User: The target is a bacterial HEPN domain-containing protein: MGRHRGRPRQTELRRAVSAAYYAIFHVLAACGANLLVGTTRAHRSQPAWRQTYRSLEHRQAKNQCNIRQVMNRFPADIQAFGEQFVAMQVRRHEADYDPLATFSRSTVQQWIDETEKVIDLFQKTQRLDRCAFAVFVLFKLRR

The starting nanobody, numbered sequentially along its chain, is: QVQLQESGGGLVQAGGSLRLSCAASGNTYDVNSMGWYRQAPGKEREFVAAITLWDKAEYADSVKGRFTISRDNAKNTVYLQMNSLKPEDTAVYYCASRFGSYWGQGTQVTVSS

Advisor: However plausible they seem, the structures and binding outcomes here are computed predictions, not measurements.

User: What does T to L at position 52, in the binder's CDR2, do?

Advisor: It ranks lower than the starting design. The substitution trades a small hydroxyl-bearing side chain for a larger nonpolar one, but neither design docks reliably, so contacts cannot explain the result.

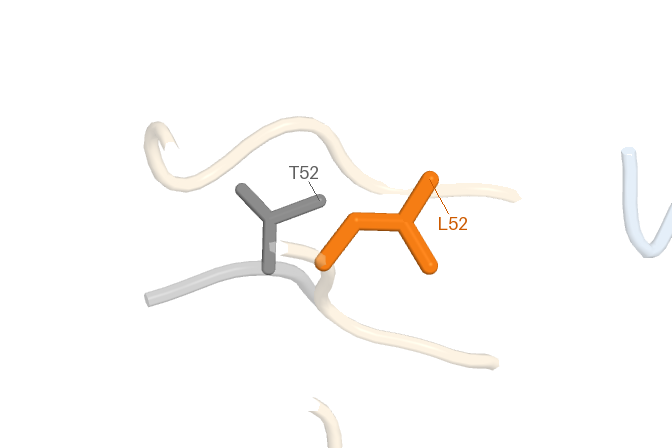
T to L at position 52, with no target residue near enough to draw; close-ups show old side chains in gray, new ones in orange and target residues in blue. Throughout, dashed lines are the polar contacts of just the one model drawn; some don't hold up in repeat predictions, and the text doesn't count them.

User: And S to D at position 101, in CDR3?

Advisor: This also ranks lower. The loop gains a negative charge, and the binder's placement stays uncertain.

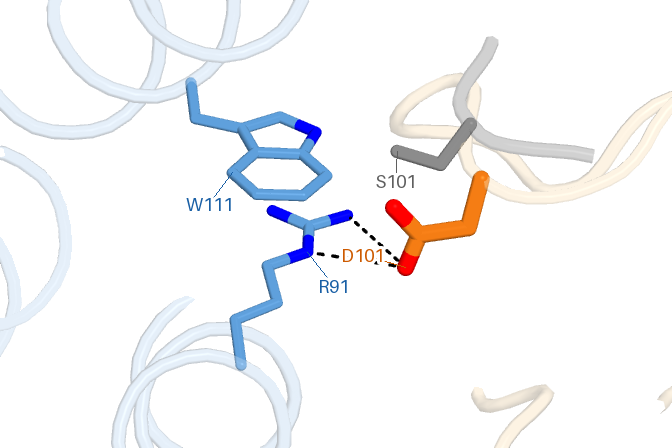
S to D at position 101, with target R91 and W111.

User: What about W to E at position 54, in CDR2, with S to K at position 101?

Advisor: The pair ranks below the start. Two charges arrive and a large aromatic ring goes, with no dependable pose to show which matters.

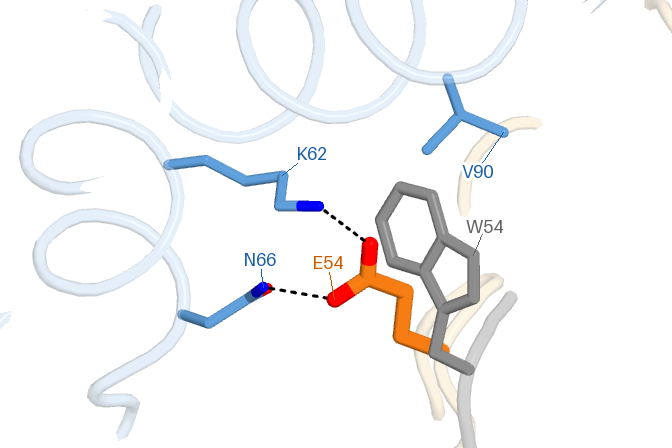
W to E at position 54, with target K62, N66 and V90.

User: How do T to V at position 52 and L to N at position 53 fare?

Advisor: Together they rank lower. One CDR2 position loses its hydroxyl while its neighbor turns polar, and the docking remains unresolved.

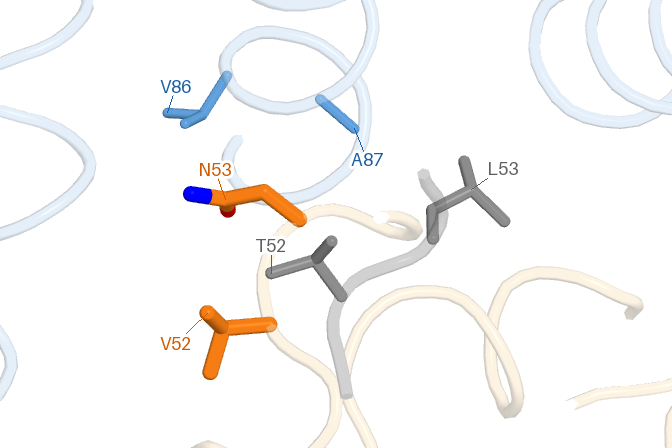
T to V at position 52 and L to N at position 53, with target V86 and A87.

User: Take K to T at position 56, in CDR2, and R to W at position 98, in CDR3.

Advisor: That round ranks lower. It removes two positive charges, but yields no trustworthy interface to interpret.

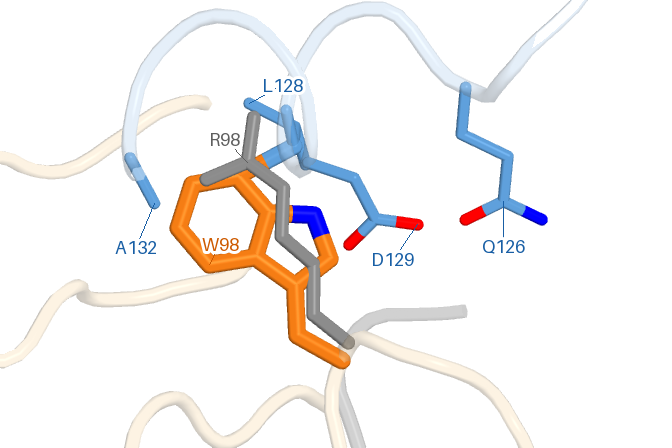
R to W at position 98, with target Q126, L128, D129 and A132.

User: What comes of D to I at position 30, in CDR1, plus F to L at position 99, in CDR3?

Advisor: The variant ranks lower. Aliphatic side chains replace an acid and an aromatic ring, again without a settled binding mode.

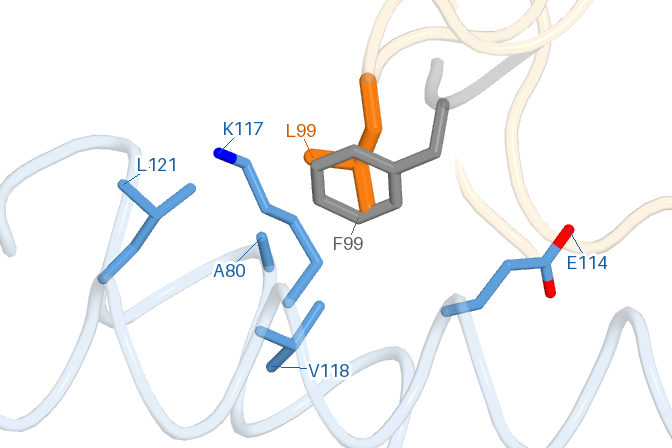
F to L at position 99, with target A80, E114, K117, V118 and L121.

User: And L to F at position 53 alone?

Advisor: It ranks lower. A bulkier hydrophobic group here leaves the binder's position just as unresolved.

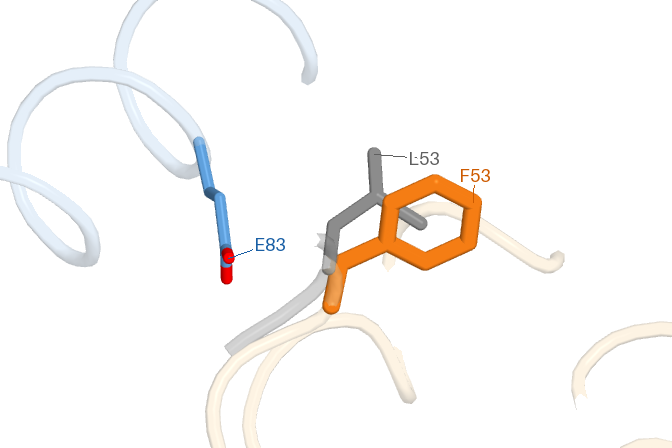
L to F at position 53, with target E83.

User: How about S to N at position 33, in CDR1, with Y to T at position 102, in CDR3?

Advisor: They rank lower, so the start remains the running best. There are no reliable contacts to say why.

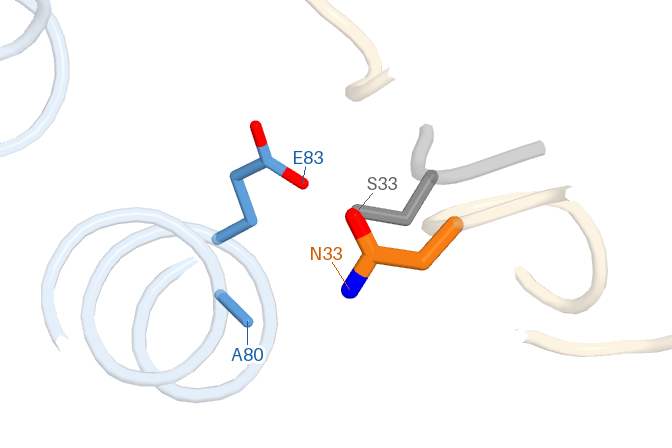
S to N at position 33, with target A80 and E83.

User: What happens with T to I at position 28, in CDR1, and L to K at position 53?

Advisor: This pair ranks higher and becomes the running best. A credible pose now appears. Binder K53 hydrogen-bonds to target N66, lies against target E83 and makes a backbone hydrogen bond with it. Binder I28 has no lasting contact with the target.

Lysine's long chain and charged tip may suit this polar, acidic spot better than leucine or phenylalanine. Still, the substitutions come together, so neither can take the credit alone.

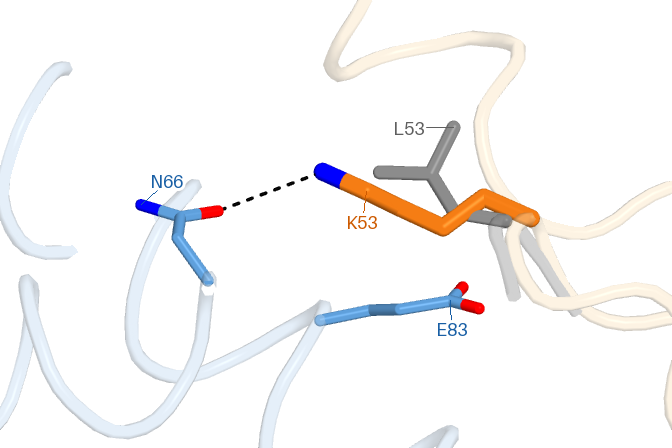
L to K at position 53, with target N66 and E83.

User: Building on that design, what does D to L at position 30 do?

Advisor: It ranks far lower. In the running best, binder D30 forms a salt bridge with target R91. Leucine cannot pair with that positive charge, and the model no longer places the binder reliably, which suggests the bridge helps anchor CDR1.

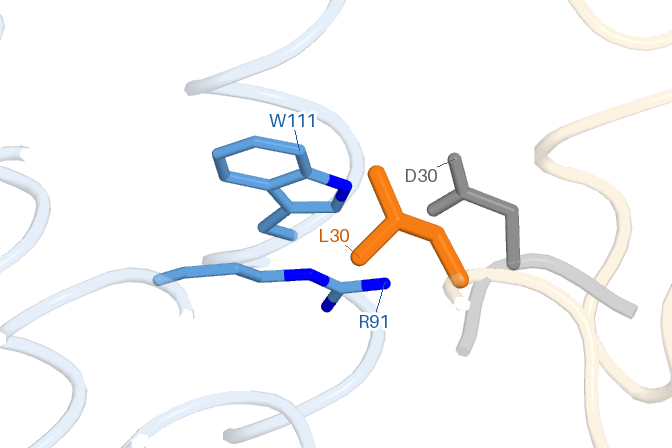
D to L at position 30, overlaid on the earlier design's pose, with target R91 and W111.

User: And W to K at position 54?

Advisor: Far lower is where this one ranks, too. Binder W54 rests against target N66, R68, M71 and Q79, whereas the lysine variant has no dependable pose. A thin, flexible chain probably cannot cover that surface as the broad ring does, and its charge may be unwelcome near R68.

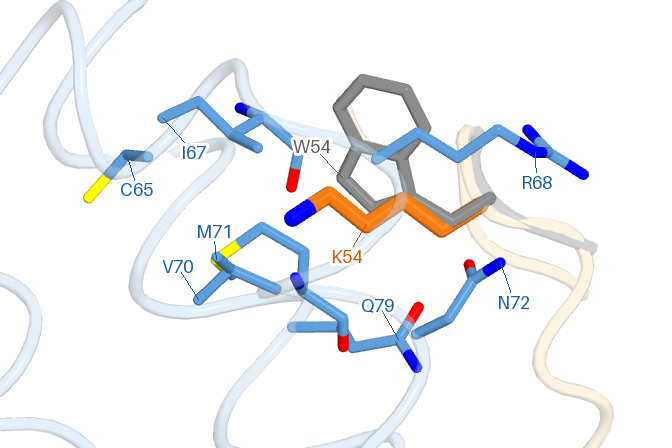
W to K at position 54, overlaid on the earlier design's pose, with target residues including R68, M71 and Q79.

User: What about D to R at position 55, in CDR2, with F to Y at position 99?

Advisor: The combination ranks far lower. Binder D55 has a salt bridge to target R68, while binder F99 nestles against target E114, K117, V118 and L121, with a backbone hydrogen bond to K117. The variant's docking becomes uncertain. Arginine could repel R68, and tyrosine's hydroxyl could fit poorly by the nonpolar V118 and L121; either or both may be responsible.

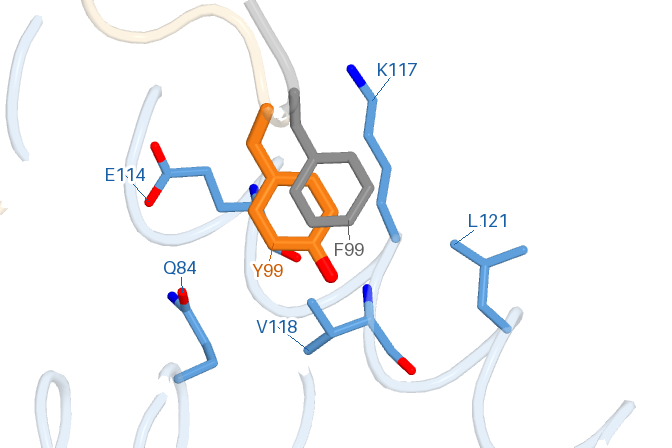
F to Y at position 99, overlaid on the earlier design's pose, with target Q84, E114, K117, V118 and L121.

User: How does S to D at position 101 fare on the running best?

Advisor: It ranks far lower. Binder S101 hydrogen-bonds to target E114 and touches target Q110, also making a backbone hydrogen bond there. With aspartate, no convincing pose remains. The likely reason is that a hydroxyl able to donate to E114 gives way to a negative charge that repels it.

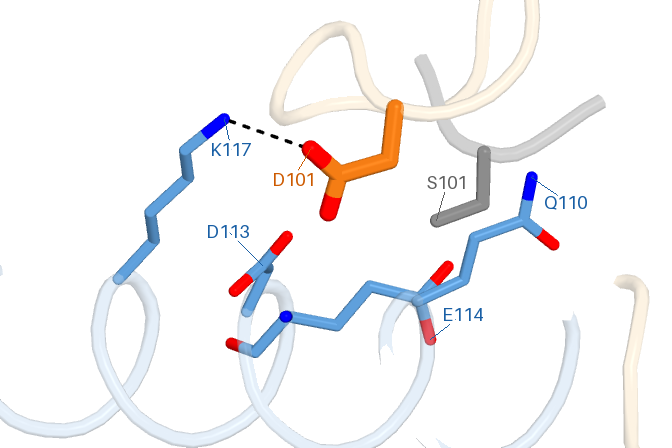
S to D at position 101, with target Q110, D113, E114 and K117.

User: What does S to R at position 97, in CDR3, do?

Advisor: This substitution ranks far higher and gives the new running best. Binder S97 only grazes target E114, but the longer R97 reaches it to form a salt bridge. That pairing seems to outweigh the cost of sitting near positively charged target R91.

Neighboring contacts shift as well. Binder F99 now also leans on target A80, which binder R98 no longer does, and binder S101 stops packing against target Q110.

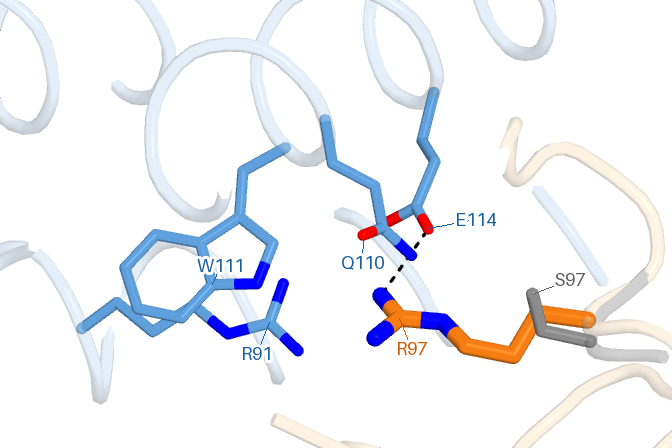
S to R at position 97, with target R91, Q110, W111 and E114.

User: From there, what about E to V at position 58, in CDR2, and F to N at position 99?

Advisor: They rank far lower. Binder E58 lies against target A76, near the like-charged target D77; valine removes that possible repulsion but keeps no steady contact. Binder F99 spans target A80, E114, K117, V118 and L121, whereas N99 touches only K117 and loses the backbone hydrogen bond. Uncovering that largely nonpolar patch is a plausible cause, though the paired substitutions leave it unproven.

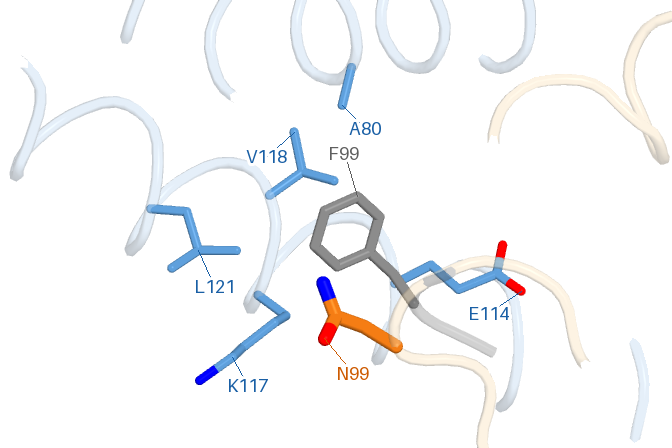
F to N at position 99, with target A80, E114, K117, V118 and L121.

User: And Y to E at position 29, in CDR1, with K to W at position 56?

Advisor: This round ranks far lower. Binder Y29 covers target V86, A87 and V90 and makes a backbone hydrogen bond with target R91, while binder K56 lies along target A76 and Q79. The variant cannot be placed with confidence. Glutamate may suit the hydrophobic patch poorly, and tryptophan may crowd its site, but their effects cannot be separated.

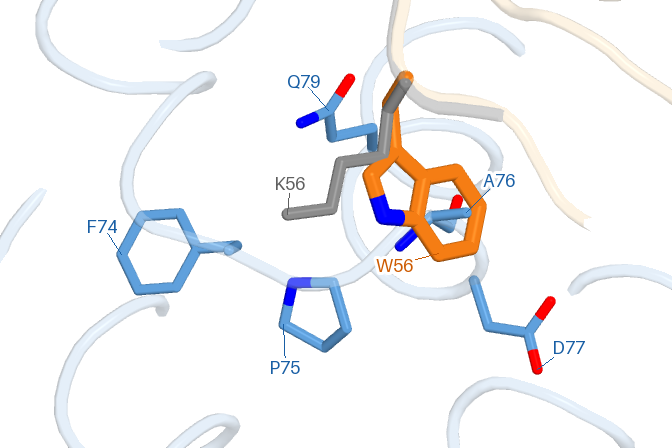
K to W at position 56, overlaid on the earlier design's pose, with target F74, P75, A76, D77 and Q79.

User: Which design is best overall?

Advisor: The one carrying T to I at position 28, L to K at position 53 and S to R at position 97. It ranks far higher than the start, and its predicted interface is moderately confident.

Its sequence is: QVQLQESGGGLVQAGGSLRLSCAASGNIYDVNSMGWYRQAPGKEREFVAAITKWDKAEYADSVKGRFTISRDNAKNTVYLQMNSLKPEDTAVYYCARRFGSYWGQGTQVTVSS

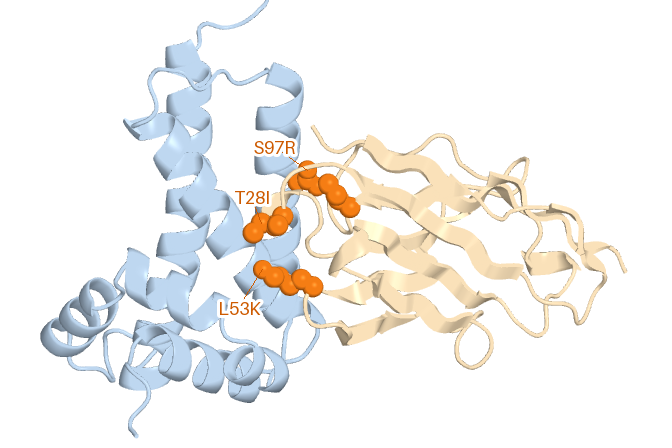
The whole final complex, with the target in pale blue, the binder in pale orange and side chains that differ from the start as orange spheres.

User: So what does this target want from a binder?

Advisor: The predictions favor aromatic cover and matched charges on a mostly helical surface. Binder W54 covers the area around target M71, binder Y29 the patch at target V86, A87 and V90, and binder F99 the one at target A80, V118 and L121. Of these, only W54 is tested alone.

For charge, they favor an acid at binder position 30 facing target R91 and arginine at 97 reaching target E114, each supported by a single substitution. An acid at 55 facing target R68 and lysine at 53 beside target E83 also fit, on evidence from paired substitutions. Small polar side chains complete the modelled interface, with binder N32 and S33 hydrogen-bonding to target E83, and binder T52 to target Q79.

The predictions argue against replacing those aromatic rings with charged or small polar groups, giving up the salt bridges, or putting an acid at binder position 101, near target E114.